Substitutions in a minibinder directed at a Streptomyces CAP domain-containing protein

The site on this Streptomyces CAP domain-containing protein posed a mixed chemical problem. A β-strand offered backbone hydrogen bonds, while the surrounding loops and helices placed arginines and histidines beside nonpolar side chains. A 65-residue binder had to accommodate all of these on one small surface.

Target sequence: MMYVLALLLLCAPSARAEPRDPGPPPYPVAAGDPQDDMADEINQRRTEAGCPRIRLRHSLNRAAQGHSADMARHERLTHRGHDGSRPADRMRAAGYRPASSGEVLVVGPTTAGAAVERWMDSPPHRAIILACRYTHAGVGVAAGDNGPWWAVDLAAPQ

Starting binder sequence: MKGVIASASVEMYDPDDGGTIGIDEDERKVDGKPVYDVNVEIEDKDPEKVKEKIETVKELLKELF

The two are predicted to dock like this:
Amino acid sequence: MMYVLALLLLCAPSARAEPRDPGPPPYPVAAGDPQDDMADEINQRRTEAGCPRIRLRHSLNRAAQGHSADMARHERLTHRGHDGSRPADRMRAAGYRPASSGEVLVVGPTTAGAAVERWMDSPPHRAIILACRYTHAGVGVAAGDNGPWWAVDLAAPQ
Amino acid sequence: MKGVIASASVEMYDPDDGGTIGIDEDERKVDGKPVYDVNVEIEDKDPEKVKEKIETVKELLKELF
């Protein structure tokens, strides 16, 4: 079951960078920083595939955290926020202007490693994680029924 | 949609006017097998760009069959 669309041809160069901010959310998961753990798991796969490492951005973390909380609150796994926003809308609202982006979502895995393994076993998710053009990311995770609810935004800046 | 357990989305933007094209793939299970729903969303304040992008998507879909 393969659905092919040629949206990858419209990349624009970017020169923008954001400084990293240490504003961690208090999520009820295992000890440690789930944002850093997720970045490490993703970067392990990206390095093995020959792609640049992604770097967490506080703006993207805010966008992804807001969406993971929205999904947990409404018990819906979907890219559209309750307010009608798409992933890029949330990124722009948080102060990040993407040239292109991808979002991967999953509900259930209790660790970043388990979430990444799940995504890597899925061709469309794997393609986003291994898209070498992305250089920045943001991570959200929220507790809740059937959770945790994971959201990762990957992006190439304008 | 109830039953979606994982989803992937790719979005690209027109740097001139902020128009977007996005593709979502929602994974759910039916009778223990994965089923994927694919949605393409095109948004641009220039209606001629919307028309051009829709026609491009239609042409690419023809290549699948």

All structures and outcomes described here were computational predictions, and none was measured in a laboratory. Each variant was made from and compared with the template, meaning the best design up to that point. Residues belong to the binder unless identified as the target's.

(1) The substitution A6->L, in the first strand, had a negative predicted effect, and the starting design remained the template. A6 had rested against target V106, whereas the leucine variant could not be placed reliably on the target. The branched side chain may have fitted poorly there.

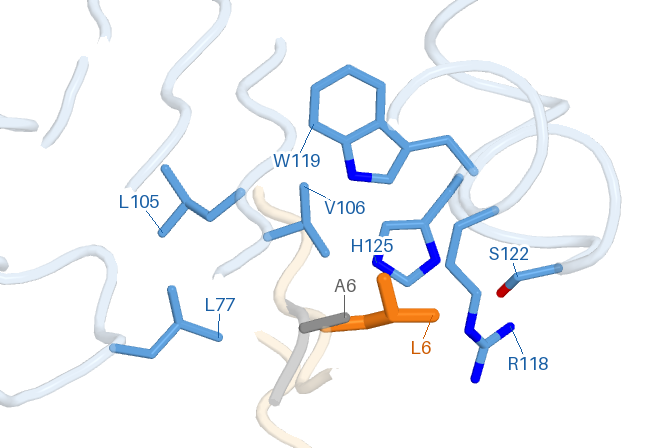
A6->L near target V106, W119 and H125, with the old side chain in gray, the new one in orange and target residues in blue. Only one of the repeated predictions is pictured each time, with dashes for its possible hydrogen bonds; the text counts only contacts that most of the models share.

(2) M12->V in the first strand and G22->A in the second together had a large positive predicted effect, and this variant became the template. M12 had lain against target S100; V12 only grazed target A99 and S100, and A22 just reached target R86. Elsewhere, E63 gained a salt bridge to target R133, L64 met target P124, and Y13 exchanged target A88 for Q158. Valine favors strands and alanine is less flexible than glycine, so the pair may have steadied the sheet.

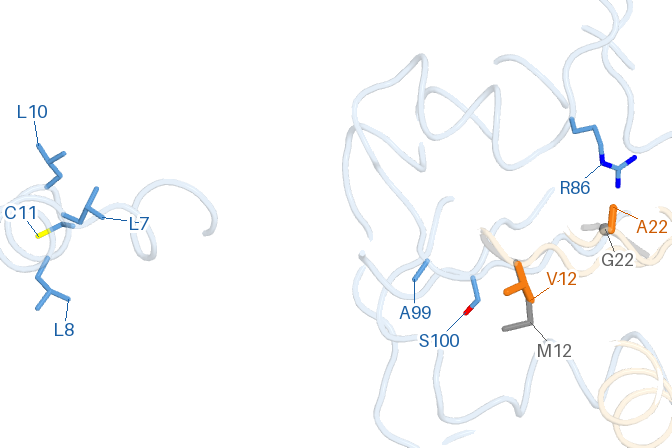
M12->V and G22->A with target R86, A99 and S100.

(3) For Y13->V with L64->W, the predicted effect was strongly negative, and neither was kept. V13, in the first strand, preserved the backbone hydrogen bond to target A99 but no longer reached target Q158. In the helix, W64 retained target P124 and lost target I128. The binder shifted, and despite new polar contacts from E11 and E27, hydrogen bonds from S9 to target R86 and from E11 to target A88 disappeared.

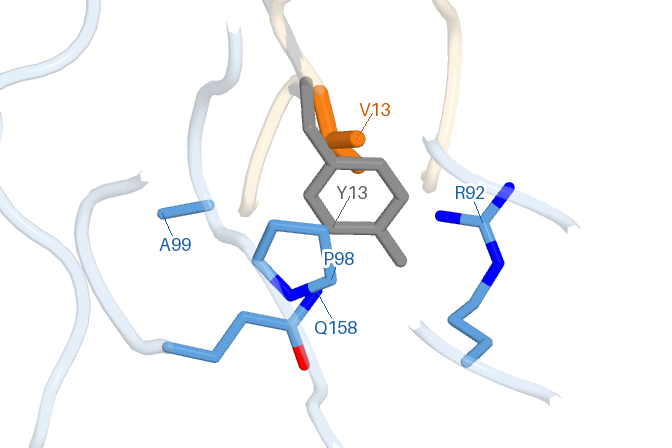
Y13->V near target A99 and Q158, with the old binder superimposed on the new pose.

(4) Combining V4->I, I5->A and A6->M was predicted to be neutral, leaving the template unchanged. Loop position 4 still touched target L77, and position 5 kept its backbone bond to target V107. M6 reached beyond target V106 to target R118, W119 and H125. Position 6 therefore appeared to have room for a long, flexible side chain, although the added contacts brought no net gain in this combination.

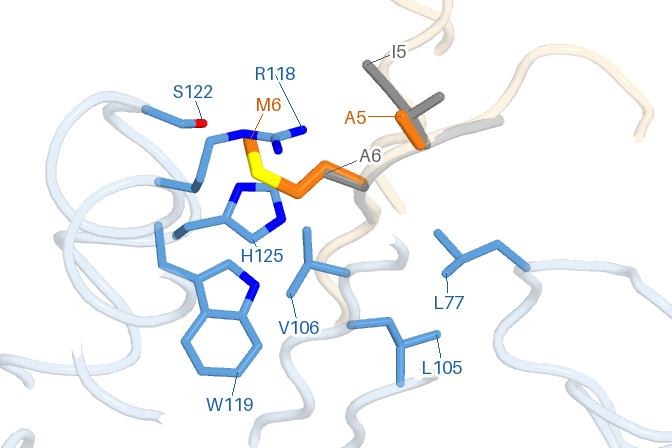
A6->M and I5->A near target V106, R118, W119 and H125.

(5) V4->T and Y13->F had a negative predicted effect and were dropped. The more polar T4 made only marginal contact with target L77. F13 kept the backbone bond to target A99 but, lacking the hydroxyl, no longer touched target Q158, and A8 lost contact with target P124. Either substitution could have been responsible.

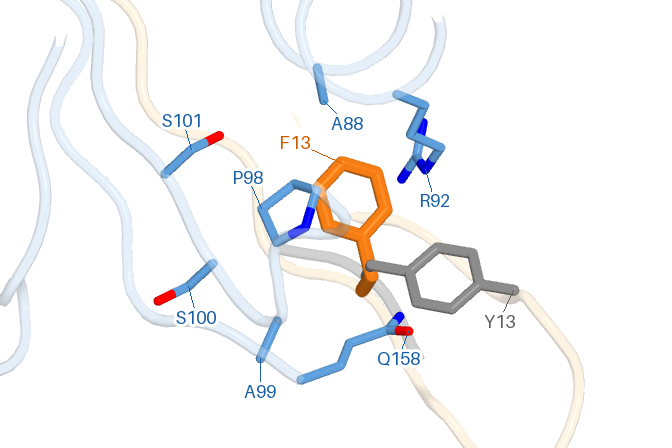
Y13->F among target A88, A99 and Q158.

(6) The predicted effect of A8->Y with E63->D was large and negative, so the template stood. A8 had sat against target P124 and H125 with its backbone bonded to target H79, and E63 had paired with target R133. No dependable arrangement of the complex emerged for the variant. Tyrosine may have overcrowded the middle of the paired strand, although the shorter acid in the helix could also have contributed.

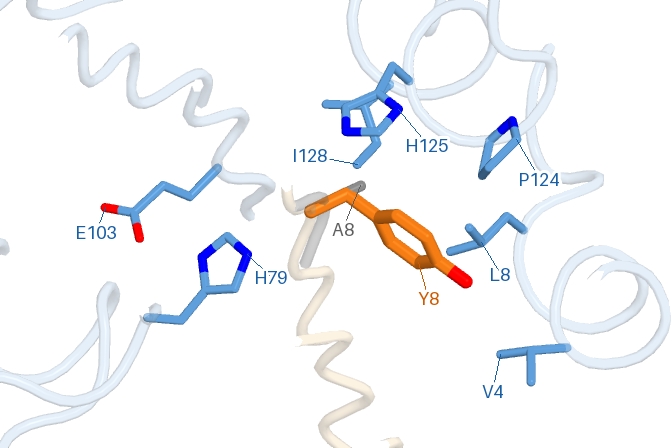
A8->Y near target H79, P124, H125 and I128.

(7) On its own, L64->I gave a negative predicted effect and was not retained. Leucine had spanned target P124 and I128, whereas isoleucine touched only the proline. The two side chains are isomers, so shape was the likely cause: branching closer to the backbone may have shortened the reach or suited the helix less well.

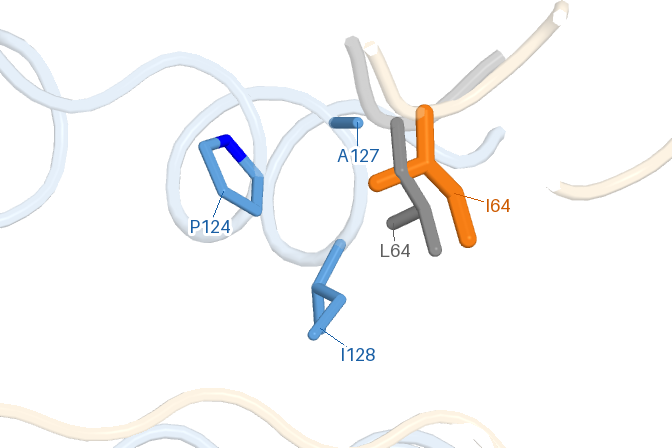
L64->I beside target P124, A127 and I128.

(8) A6->R, D24->K and L60->P produced a strongly negative predicted effect and were discarded. R6 bonded to the backbone of target R118 but brought two positive charges together. In the second strand, K24 stayed against target H79 and gave up the salt bridge to target R86. P60 lost leucine's slight contact with target R133 and may have distorted the helix. As the binder shifted, S9 and E11 also lost their bonds to target R86, which paired with E43 instead.

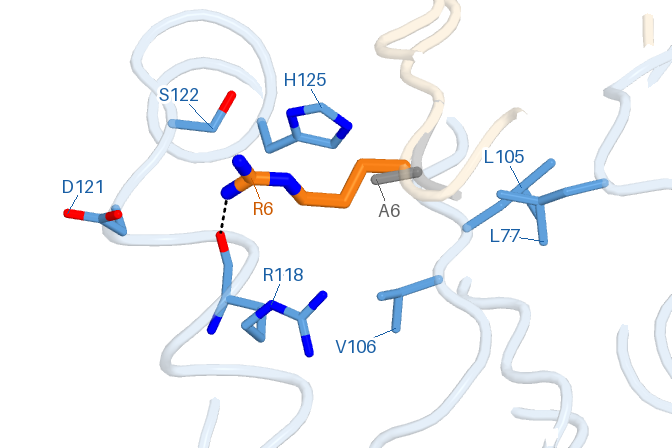
A6->R near target V106, R118 and H125.

(9) With A6->E, V10->D and E11->N, the predicted effect was strongly negative, and the template was retained. In the template, V10 lay against target I128, while E11 formed a salt bridge with target R86 and hydrogen bonds to the backbones of target A88 and S101. The variant's placement was too uncertain to assign contacts. Putting acids beside the nonpolar target V106 and I128 while removing one beside an arginine plausibly mismatched the surface.

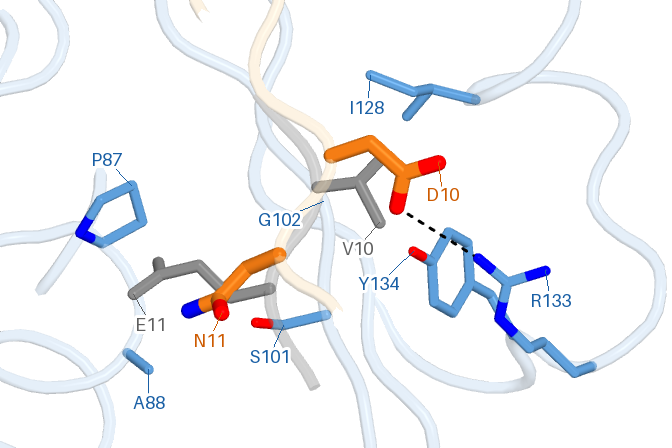
E11->N and V10->D near target A88, S101 and I128.

(10) V4->L, S7->Q and S9->H had a large negative predicted effect, and none was carried forward. L4 still met target L77, but Q7 lost the backbone bonds that serine had made to target L105 and H125. H9 touched target P87 and lacked serine's hydrogen bond to target R86, which lost its salt bridges with E11 and D24 and paired with E41. The larger side chains probably crowded the region around target H79.

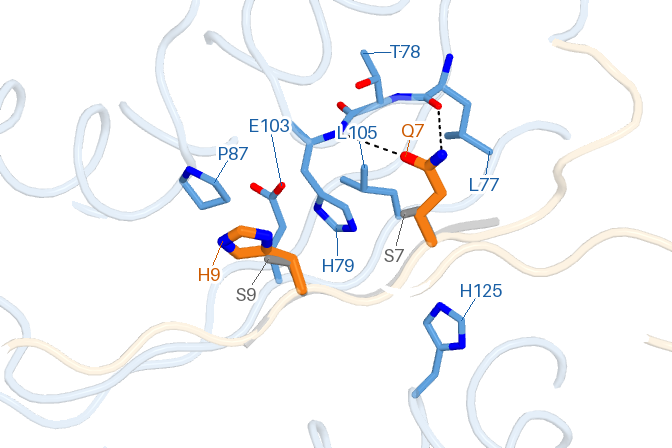
S9->H and S7->Q around target H79, P87 and L105.

(11) For E25->V in the second strand, the predicted effect was positive, and the variant became the template. Both residues lay against target P124, but valine presumably suited the nonpolar ring better than a carboxylate did, besides favoring strand structure. Y36 also came to touch that proline, and E27 gained a hydrogen bond to target S122. Y13 moved from target Q158 to A88, and S7 lost its packing against target L105.

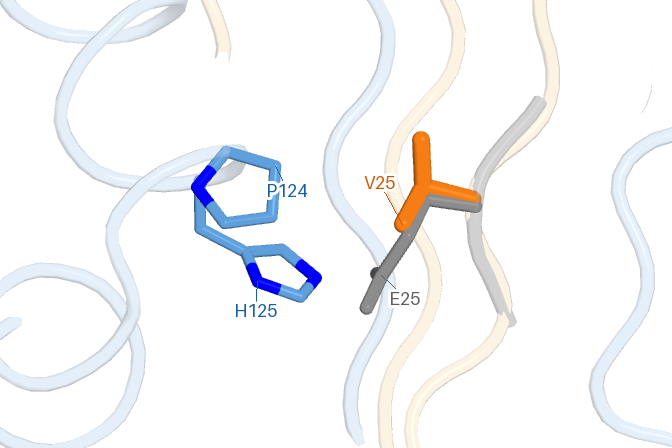
E25->V beside target P124 and H125.

(12) The pair D24->Q and E27->Q had a negative predicted effect and was set aside. Q24 kept contact with target H79 without aspartate's salt bridge to target R86. Q27 lost both the salt bridge to target R118 and the hydrogen bond to target S122. S9 and E11 also lost their bonds to target R86, although E41 gained one. Neutral amides apparently complemented this arginine-rich surface less well.

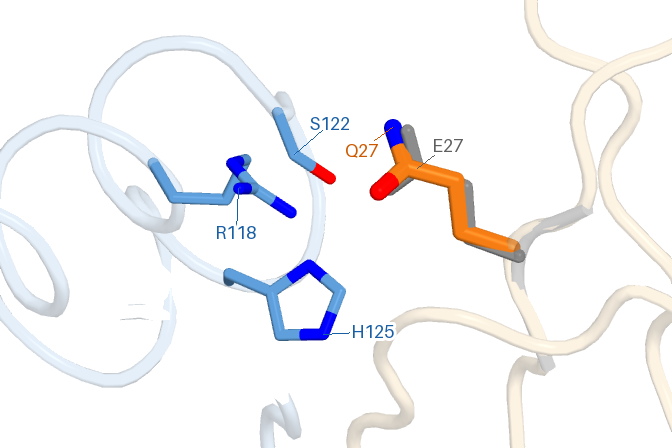
E27->Q near target R118, S122 and H125.

(13) V12->I was essentially neutral in the prediction, so valine stayed. Both residues merely brushed target A99 and S100, and the loss of contact between Y13 and target A88 carried no evident cost. Either β-branched side chain seemed adequate here.

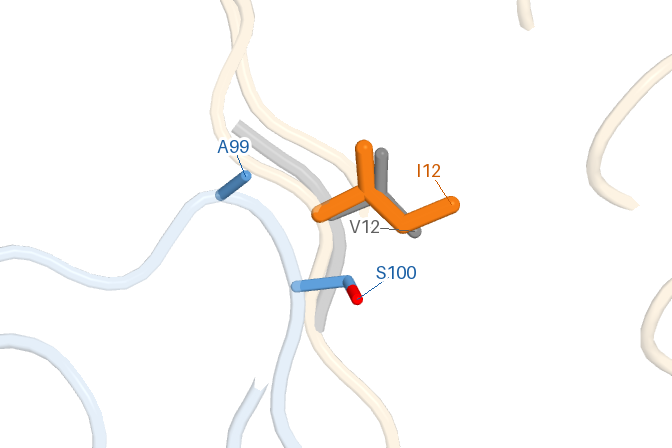
V12->I beside target A99 and S100.

(14) S9->Y with F65->L gave a strongly negative predicted effect, and the template was kept. Y9 preserved the backbone bond to target E103 but laid its ring against target R86 and P87, while E11 lost its contacts with both, including the salt bridge. At the C terminus, L65 lost phenylalanine's contact with target P124. The disturbance of E11 resembled that seen with H9, suggesting that bulk at position 9 was costly, though neither variant isolated it.

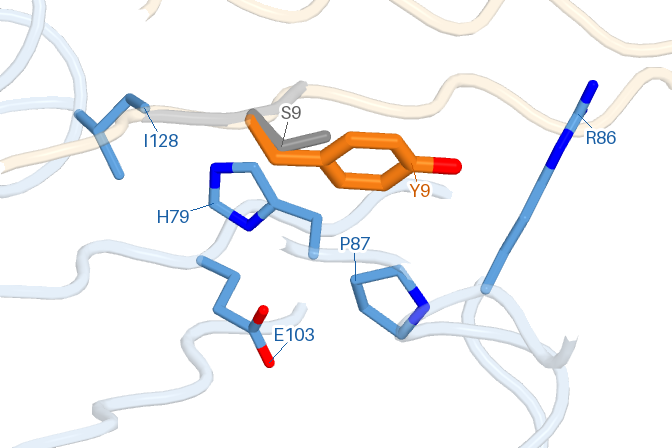
S9->Y among target H79, R86 and P87.

(15) The predicted effect of D31->G in a loop and N39->E in the third strand was neutral, and neither was adopted. These positions made no consistent contact with the target before or after substitution, which probably explained their tolerance.

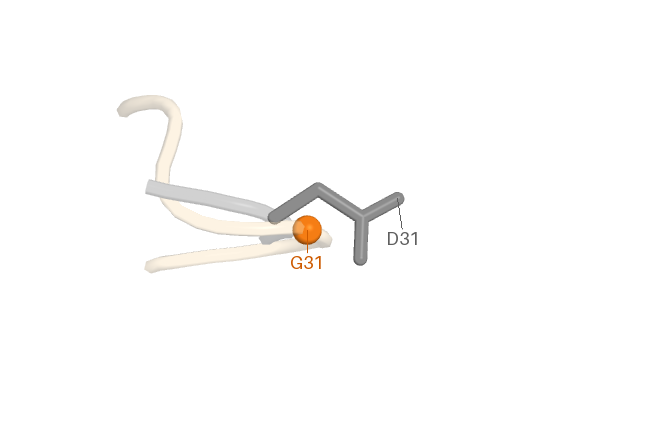
D31->G, with no target residue near enough to be drawn.

(16) Together, I5->T, A6->Q and S7->T had a positive predicted effect and were incorporated into the template. T5 kept its backbone pairing and added a hydrogen bond to target R118. Q6 extended to target W119 and H125 and bonded to the backbone of target R118 without the repulsion that arginine would bring. T7 preserved serine's hydrogen bonds while adding contacts with target L77 and L105. These gains apparently outweighed losses that included the salt bridge between E27 and target R118, but no single substitution could be credited.

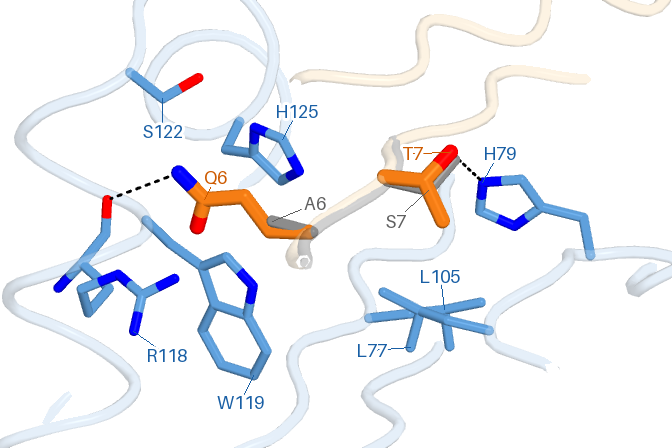
S7->T and A6->Q near target L77, H79, R118 and W119.

Variant 16 was the best design overall, with a large positive predicted effect relative to the start. It carried I5->T, A6->Q, S7->T, M12->V, G22->A and E25->V.

Final binder sequence: MKGVTQTASVEVYDPDDGGTIAIDVDERKVDGKPVYDVNVEIEDKDPEKVKEKIETVKELLKELF

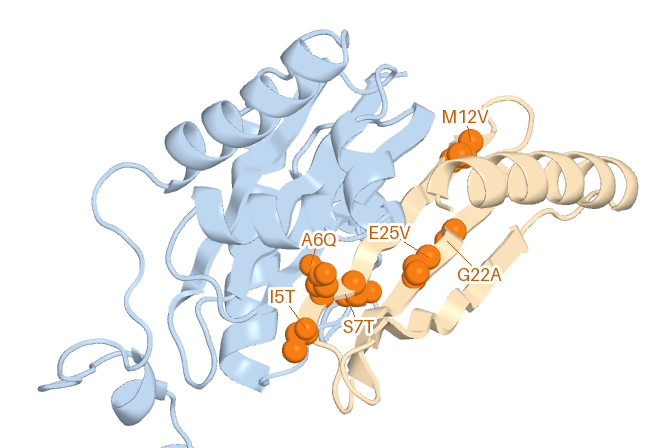
The final complex, with the target in pale blue, the binder in pale orange and side chains that differ from the start as orange spheres.

The predictions favored a binder whose first strand, from position 5 to 13, paired its backbone with target residues A99 to V107. The preferred side chains were small hydroxyl-bearing ones at 7 and 9, alanine at 8, valine at 10, valine or isoleucine at 12, and tyrosine at 13. Threonine suited position 5, and position 6 accepted alanine or a flexible, uncharged chain such as glutamine or methionine. Around this strand, the predictions favored acids at 11 and 24 facing target R86, and nonpolar residues at 25, 64 and 65 covering target P124, with leucine at 64 also reaching target I128. They disfavored leucine or a charge at 6, bulk at 7 to 9, an acid at 10, proline in the helix and removal of the acids near target R86, although many of these preferences rested on variants with several substitutions.